# Substitutions in a nanobody against CbpM

The target was the chaperone modulatory protein CbpM from Paracoccus.

Target sequence: MTQPHYTLTQTLESVGGLTSEQLERYISAGVVVPVQSEQGPLFREIDLARLNLVVDLAEGYHLDEEALALVLSLVDQLHGLRGDMRAILDAVAREPVETRVRLKAAIREVRVVTR

Starting nanobody, numbered sequentially along the chain like the target: DVQLVESGGGLVQPGGSLRLSCAASGRTFSLYSMGWFRQAPGKEREFIGAINKNRGSTYYAVSEKGRFTISRDNSKNTLYLQMNSLRPEDTAVYYCAADEGVYVSMSAEEWDYWGQGTLVTVSS

Backbone model:
Amino acid sequence: MTQPHYTLTQTLESVGGLTSEQLERYISAGVVVPVQSEQGPLFREIDLARLNLVVDLAEGYHLDEEALALVLSLVDQLHGLRGDMRAILDAVAREPVETRVRLKAAIREVRVVTR
Amino acid sequence: DVQLVESGGGLVQPGGSLRLSCAASGRTFSLYSMGWFRQAPGKEREFIGAINKNRGSTYYAVSEKGRFTISRDNSKNTLYLQMNSLRPEDTAVYYCAADEGVYVSMSAEEWDYWGQGTLVTVSS
């Protein structure tokens, strides 16, 4: 499935509080890495969500660049893990009921042993 | 768990305005980023916009072109959607949603909590 891409103008319109000057700084600092095209930089949906978070953090916490990079790295890892879990649960949901029952029992057994 | 109830839907003429409310209960409202989605008949749920839990930064679908404004009042545990310059294609069931995650996603499947929806009909 093709992910939509957004122009620089669309990105500025979508992300409240984001100025052109801020966006240029975030690109230069590697906070967001747009896809280059013949018509200029294009931003993915995740880039817009990332920009919303960055603008929100900048207003509240006065983070230096190193702290911001650390926060974004942790958020990226968390977001990826949530996505992976959703994919796993979707796959399990497509299994026959007897398989799902066995998996549920196995998960409970693992949790007991590891506690 | 947070409980969400939308209100304020109804019939409005093209060019008109309407304000939707979403009342939250059950858990501390400020723990959630809040969003608005809509679903027209026969279509998938479509992202309208959201407001971040930390400092209230807003994020809108580009297709709305500044017609819609999202706000929240944490003292009243209420999310708002102000809709202006309404068009017949805005006719849909409007849903509020809440999520504890730090990224505010355009994807409905990444939002954990939903209201029942409120119908908005834009017709002459």
């Amino acid at each position: 499935m093709t992910q939509p891409h957004y122009t620089l103008t669309q990105t500025l319109e979508s992300v409240g509080g984001l100025t052109s000057e801020q966006l240029e700084r975030y690109i230069s600092a590697g906070v967001v890495v747009p896809v280059q095209s013949e018509q200029g930089p294009l931003f993915r949906e995740i880039d817009l969500a990332r920009l919303n978070l960055v603008v929100d953090l900048a207003e509240g916490y006065h983070l230096d660049e190193e702290a911001l990079a650390l926060v974004l790295s942790l958020v990226d890892q968390l977001h990826g893990l949530r996505g992976d879990m959703r994919a796993i649960l979707d796959a399990v949901a497509r299994e026959p009921v007897e398989t799902r029952v066995r998996l549920k029992a196995a998960i409970r057994e693992v949790r007991v042993v590891t506690r | 768990d947070v409980q969400l109830v939308e209100s304020g839907g109804g019939l409005v003429q093209p060019g008109g305005s309407l304000r939707l409310s979403c009342a939250a209960s059950g858990r501390t409202f400020s723990l959630y980023s809040m969003g608005w989605f809509r679903q027209a008949p026969g279509k998938e749920r479509e992202f309208i916009g959201a407001i971040n839990k930390n400092r209230g930064s807003t994020y809108y679908a580009v297709s709305e072109k500044g017609r819609f404004t999202i706000s929240r009042d944490n003292s009243k545990n209420t999310l708002y959607l102000q809709m202006n310059s309404l068009r017949p294609e805005d006719t849909a069931v409007y849903y509020c949603a809440a999520d504890e995650g730090v990224y505010v996603s355009m994807s409905a499947e990444e939002w954990d909590y939903w209201g029942q929806g409120t119908l908005v009909t834009v017709s002459s």

Every structure and outcome here came from computational prediction, and none was measured in an experiment.

## T58Q/M106L

The T58Q/M106L variant was predicted to bind far more weakly than the starting design. Binder T58, in CDR2, had formed a backbone-to-backbone hydrogen bond with target G16, while M106, in CDR3, had rested against target E45 and L48. The variant could not be placed reliably on the target, so neither its contacts nor the substitution responsible could be identified.

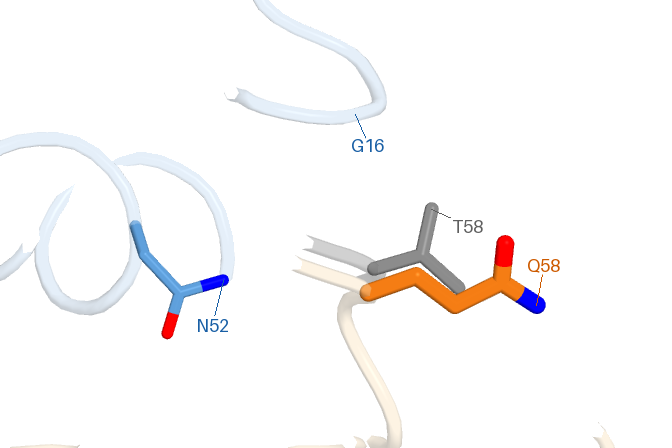
T58Q near target G16 and N52, with the old side chain in gray, the new one in orange and target residues in blue. Here and below, any dashes link polar atoms that lie close in one sampled model; the text goes by what most predictions agree on, which may be fewer bonds.

## N54R/M106I

N54R/M106I came out behind the starting design in the prediction. In CDR2, N54 had hydrogen-bonded to target D56. Arginine can pair with aspartate, but its much longer side chain may not have suited that spacing, and the branched isoleucine may have fitted poorly beside target E45 and L48. With no dependable model of the complex, both explanations remained guesses.

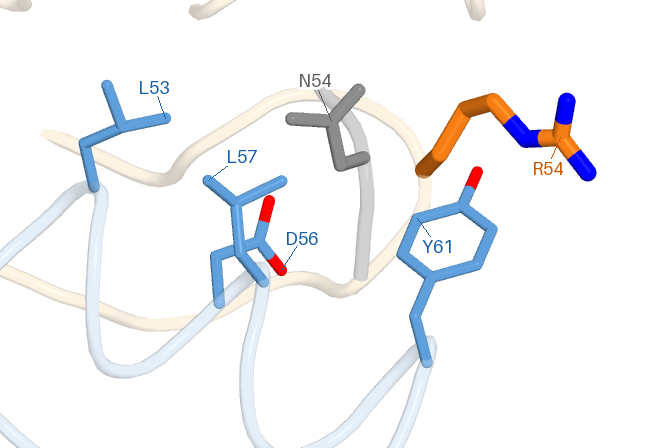
N54R beside target L53, D56, L57 and Y61.

## Y59F

Y59F, in CDR2, was predicted to be tolerated, leaving binding about the same. The tyrosine had lain against target A49 and N52, whereas phenylalanine met target S14, V15 and L48. Binder Y103 also gained packing against target D76. The hydroxyl at position 59 thus appeared dispensable, but removing it brought no advantage, and the starting design was kept.

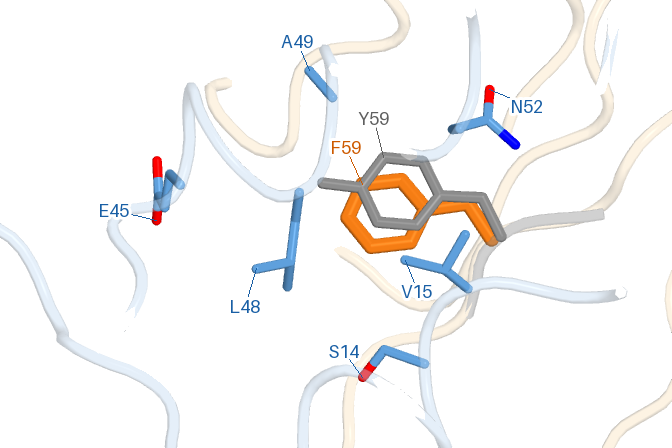
Y59F among target S14, V15, L48, A49 and N52.

## N52F/T58V

Together, the CDR2 substitutions N52F/T58V were predicted to be damaging. Binder N52 had hydrogen-bonded to the target's own N52 and leaned on target D56, and a bulky phenyl ring cannot supply that bond. Valine could in principle preserve the backbone bond from position 58 to target G16, but no convincing binding arrangement emerged to show whether it did.

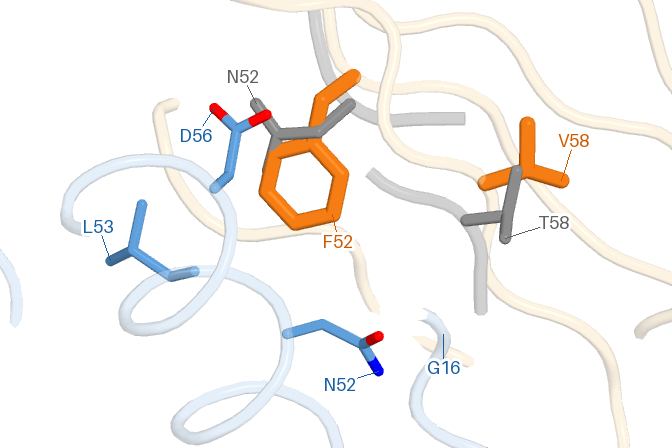
N52F/T58V with target G16, N52, L53 and D56.

## N52G/M106R

Weaker binding than the starting design was predicted for N52G/M106R. Glycine removed the binder side chain that had touched target N52 and D56, and arginine put a charge where methionine had met target E45 and L48. A nearby glutamate might seem to invite arginine, but the variant's position on the target was too uncertain to support such a pairing.

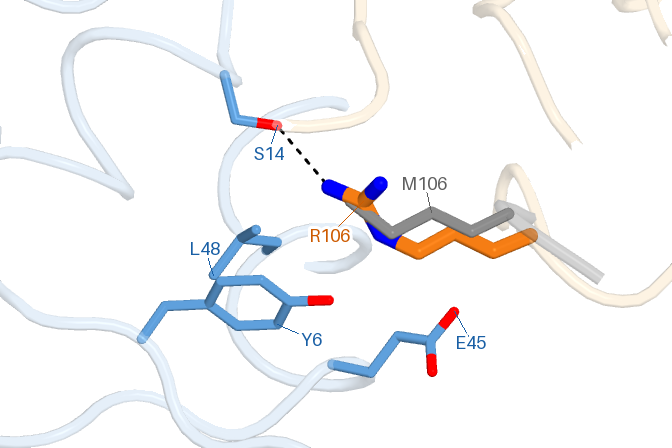
M106R near target Y6, S14, E45 and L48.

## R55S/S57K

The CDR2 pair R55S/S57K came out far behind the starting design in the prediction. Both original residues had made backbone hydrogen bonds to target D56. Binder S57 had added a side-chain bond to the same aspartate, and R55 had lain against target D56 and G60. No reliable complex was obtained, possibly because exchanging a small hydroxyl-bearing residue for a long lysine, or shortening the arginine, upset this compact network.

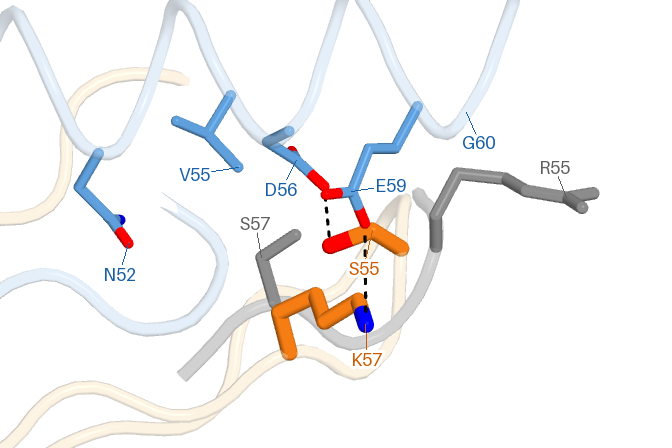
R55S/S57K alongside target N52, V55, D56, E59 and G60.

## S57D/Y103A

S57D/Y103A was predicted to be severely damaging. In CDR3, Y103 had nestled among target I46, A49, R50, L53, V75 and H79, hydrogen-bonding to R50 and D76. Alanine could neither fill that space between helices nor make those bonds, while aspartate at binder position 57 would bring a like charge toward target D56. Either could explain why the variant found no well-defined placement.

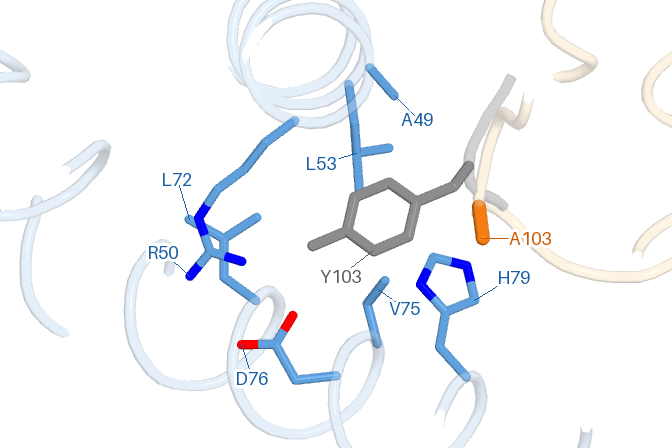
Y103A surrounded by target A49, R50, L53, V75, D76 and H79.

## V102F

With the single CDR3 substitution V102F, the nanobody was predicted to bind more tightly. Valine had reached only target V75, while phenylalanine kept that contact and extended to L78. The neighbouring binder residue Y103 also gained packing against target D76. The larger ring probably covered more of this hydrophobic helix surface. This variant became the best design so far, and V102F was carried forward.

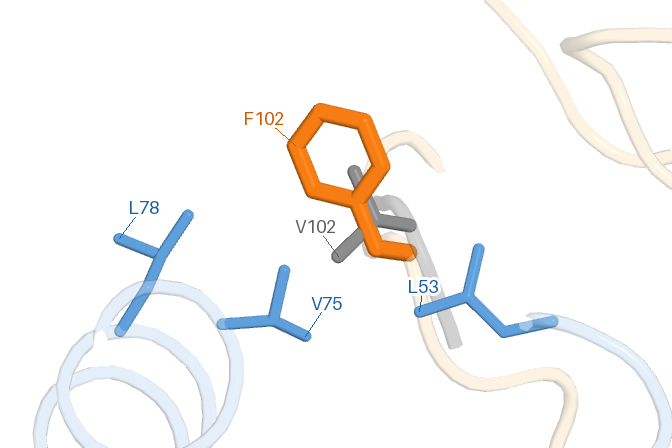
V102F beside target L53, V75 and L78.

## E100G/M106R

Added to the V102F design, E100G/M106R came out behind in the prediction. CDR3 position 100 only grazed target R82, whether as glutamate or glycine. Binder M106 had contacted target Y6 and E45 in this background, and arginine kept E45 while trading the Y6 contact for a hydrogen bond to target S14. That bond may not have repaid the lost nonpolar packing, or glycine may have loosened the loop.

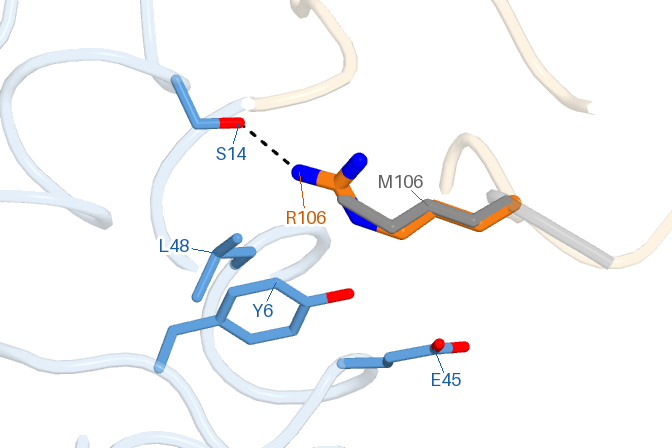
M106R with target Y6, S14, E45 and L48.

## R55V/Y59K

R55V/Y59K was predicted to bind much more weakly than the best design so far. In that design, binder Y59 had spread across target S14, V15, L48, A49 and N52, an uncharged patch likely to be a poor home for lysine. Valine also lacked the reach of R55, which had touched target D56 and G60. The modelled complex was too uncertain to show what either new residue did.

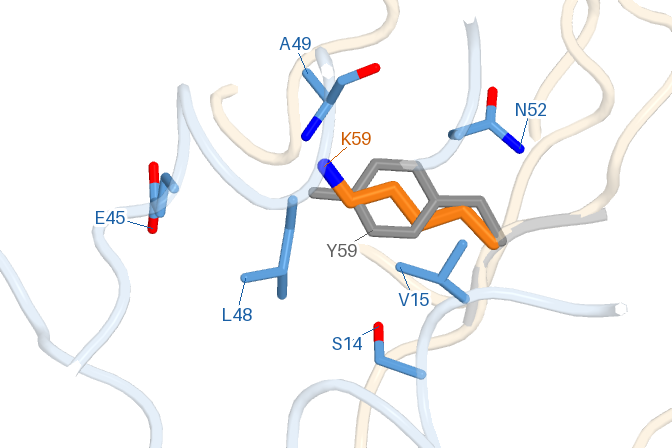
Y59K, with the variant laid onto the earlier design's pose, near target S14, V15, L48, A49 and N52.

## N52G

As the only addition to the V102F design, N52G was predicted to be damaging. The binder lost this position's hydrogen bond to target N52 and its packing against target D56, and glycine made no lasting contact of its own. Elsewhere, binder S57 gained a bond to the backbone of target D56, and F102 reached target L53. These gains apparently fell short of replacing the asparagine.

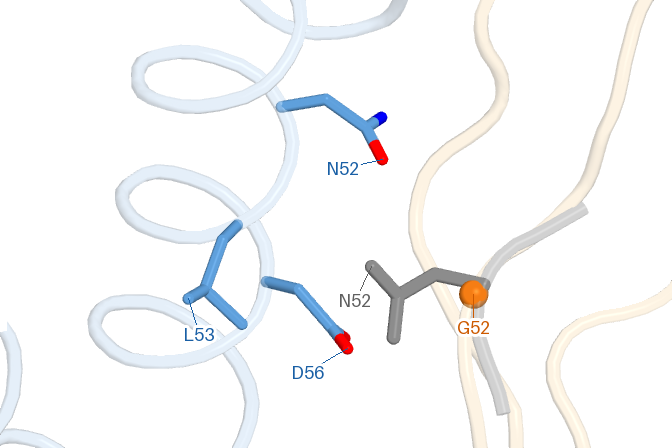
Binder N52G opposite target N52, L53 and D56.

## N52G/M106R with V102F present

N52G/M106R, now made on the V102F design, came out behind that design in the prediction. Binder R106 hydrogen-bonded to target Y6 and S14, lay against Y6 and E45, and made a backbone bond to E45. In CDR2, however, G52 made no persistent contact, and R55 lost its hold on target D56 and G60. New bonds in one loop seemed unable to offset the losses in another.

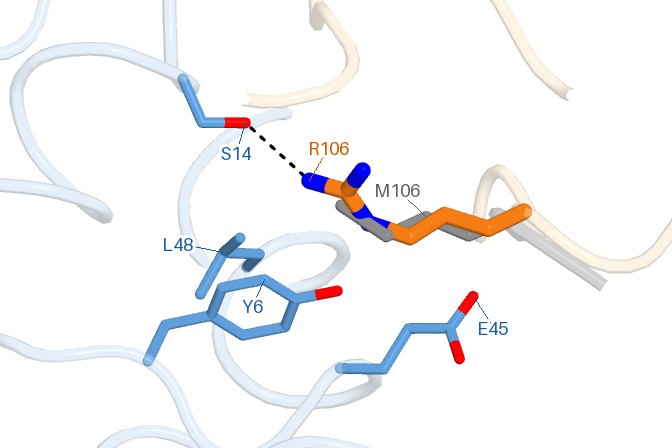
M106R among target Y6, S14, E45 and L48.

## Y103R/V104G

Far weaker binding than the best design so far was predicted for Y103R/V104G. Arginine replaced the tyrosine lodged between the target's helices, and glycine replaced a CDR3 valine that had only brushed target A49 and N52. No trustworthy placement resulted. A positive charge near target R50 and several nonpolar side chains was a plausible cause, although added loop flexibility could also have contributed.

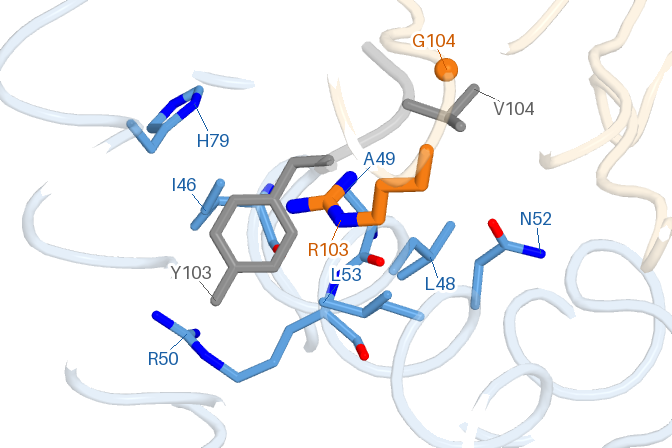
Y103R/V104G, laid onto the earlier design's pose, with target I46, A49, R50, N52, L53 and H79.

## R55G/E110D

The R55G/E110D variant was predicted to bind more weakly than the V102F design. Glycine retained the backbone bond to target D56 but gave up the arginine's packing against D56 and G60. In CDR3, E110 had made a backbone bond to target R86, whereas aspartate held no steady contact despite having the same charge. New bonds from binder N54 and S57 to target D56 apparently did not compensate.

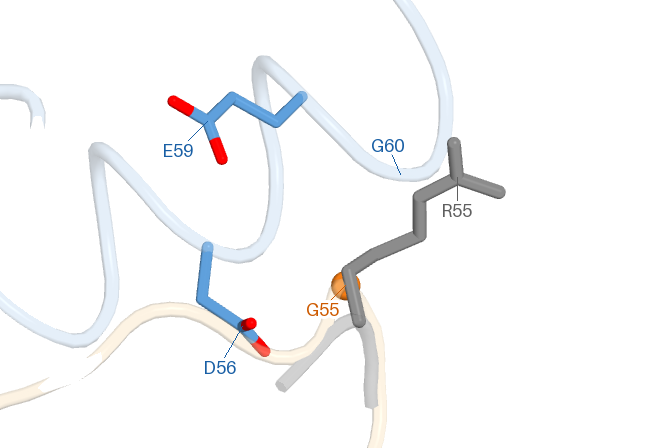
R55G near target D56, E59 and G60.

## F102N

F102N came out behind the best design so far in the prediction. Asparagine still touched target V75 but no longer reached L78. Together with the earlier valine result, this single substitution suggested that binder position 102 benefited from a large hydrophobic side chain. The phenylalanine was kept.

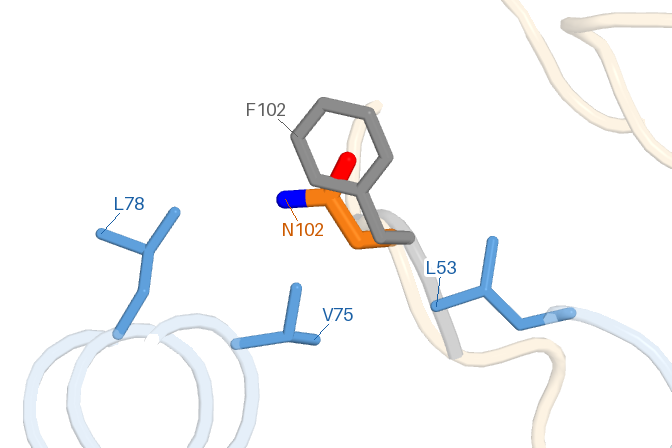
F102N next to target L53, V75 and L78.

## N52G/Y59L

Combining N52G/Y59L was predicted to be advantageous. Binder L59 kept the contacts with target S14, V15 and L48 while releasing A49 and N52. Binder G52 again had no stable contact, and S57 again bonded to the backbone of target D56.

Because N52G alone had been damaging on the same background, leucine made the difference between those two variants. It may have fitted the patch more comfortably, though the contacts did not show why, and Y59L was not tried alone. Both substitutions joined V102F in the best design so far.

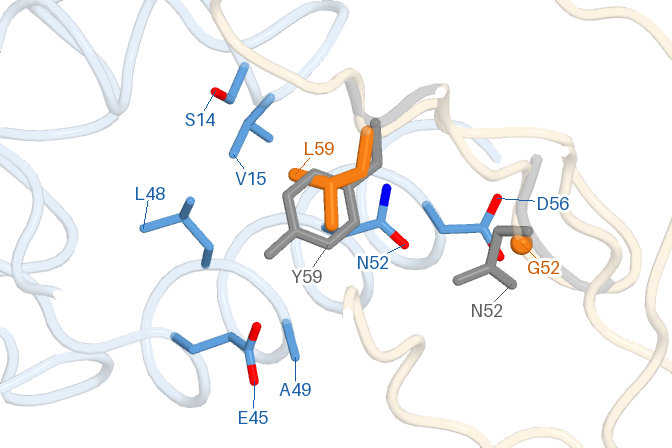
N52G/Y59L with target S14, V15, L48, A49, N52 and D56.

## R55G/S105H

Against the N52G/Y59L/V102F design, R55G/S105H was predicted to bind more weakly. Glycine exchanged the arginine's packing against target D56 and G60 for a backbone bond to D56, and binder K53 and N54 gained similar bonds. In CDR3, histidine skimmed target E45 and H79, where serine had made no regular contact. Binder D99 meanwhile lost its salt bridges to target R82 and R86, which may have outweighed the additions.

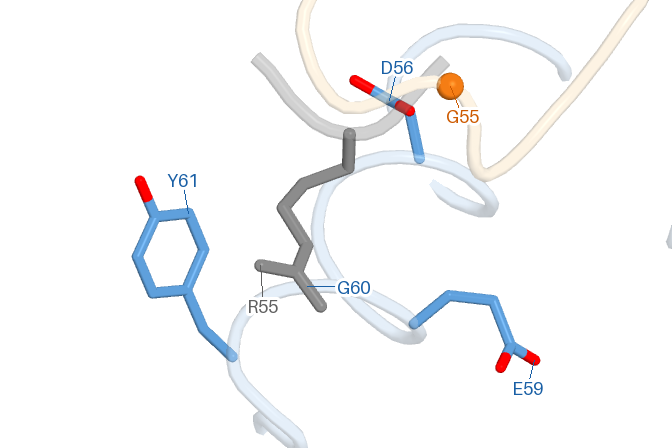
R55G beside target D56, E59, G60 and Y61.

## K53Y/G101Y

K53Y/G101Y came out far behind the best design so far in the prediction. CDR2 position 53 remained at the fringe of the interface. In CDR3, where glycine had scarcely met target R82, Y101 pressed against target L78, H79 and R82 and hydrogen-bonded to H79. Binder E110 gained a salt bridge to target R86, but those from binder D99 to R86 and from D112 to target R82 disappeared. The added bulk may have disturbed these charge pairs, although the contacts did not account for so large a decline.

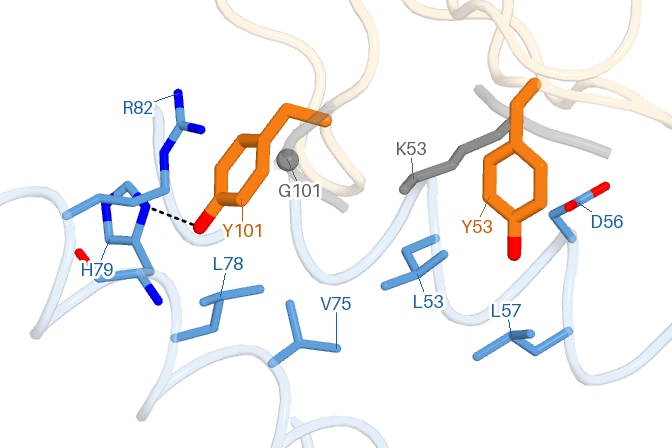
K53Y/G101Y with target L53, D56, L57, L78, H79 and R82.

## V104I/M106F

The CDR3 pair V104I/M106F was predicted to bind more tightly than the best design so far. Isoleucine, like valine, only lightly touched target A49 and N52, and phenylalanine stayed against target E45 without the methionine's contact to Y6. Binder L59 gained packing against target N52, and Y103 regained its bond to target R50, while binder G56 and S57 lost contacts with target D56. The larger hydrophobic residues may have reseated the loops, but neither could be credited separately. Both were kept.

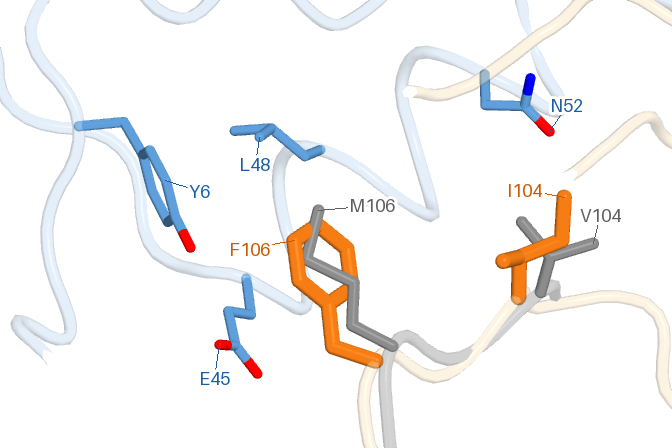
V104I/M106F near target Y6, E45, L48 and N52.

## N52G/Y59L/V102F/V104I/M106F

The best design overall carried N52G/Y59L/V102F/V104I/M106F. It was predicted to bind far more tightly than the starting nanobody, and its interface was modelled with moderate confidence.

Final sequence: DVQLVESGGGLVQPGGSLRLSCAASGRTFSLYSMGWFRQAPGKEREFIGAIGKNRGSTLYAVSEKGRFTISRDNSKNTLYLQMNSLRPEDTAVYYCAADEGFYISFSAEEWDYWGQGTLVTVSS

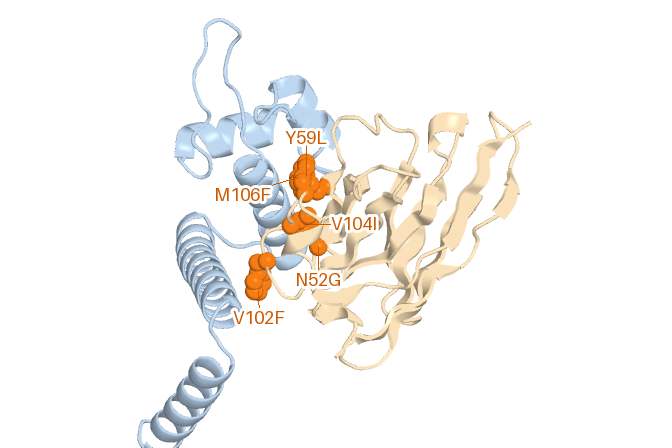
The whole final complex, with the target in pale blue, the binder in pale orange and the side chains that differ from the start as orange spheres.

## What the predictions favored against CbpM

The predictions favored an aromatic pair in CDR3 set against the target's helices. Binder Y103 offered a ring to target I46, A49, L53, V75 and H79 along with hydrogen bonds to R50 and D76. Both variants that replaced it fell far behind, though each had a second substitution. Beside it, F102 covered target L53 and V75 in the final model and outperformed both valine and asparagine.

In CDR2, the predictions favored an uncharged, largely hydrophobic residue at position 59, facing target S14 and V15. The best combination was leucine there with glycine at binder position 52, a glycine that came out ahead only in that company. Nearby, the backbones of binder T58 and framework Y60 paired with target G16 and S14, and framework V62 rested on target Y6 and Q10. The acidic CDR3 residues D99, E110 and D112 completed the interface by pairing with target R82 and R86.

Hydrophobic I104 and F106 were favored together in the binder, whereas every variant with arginine, leucine or isoleucine at 106 fell behind. Other changes to avoid, all judged from paired substitutions, were charged residues at binder positions 57 or 59, replacement of R55, and tyrosines at both 53 and 101. Added contacts were no guarantee of tighter predicted binding, particularly when existing packing or salt bridges were lost along the way.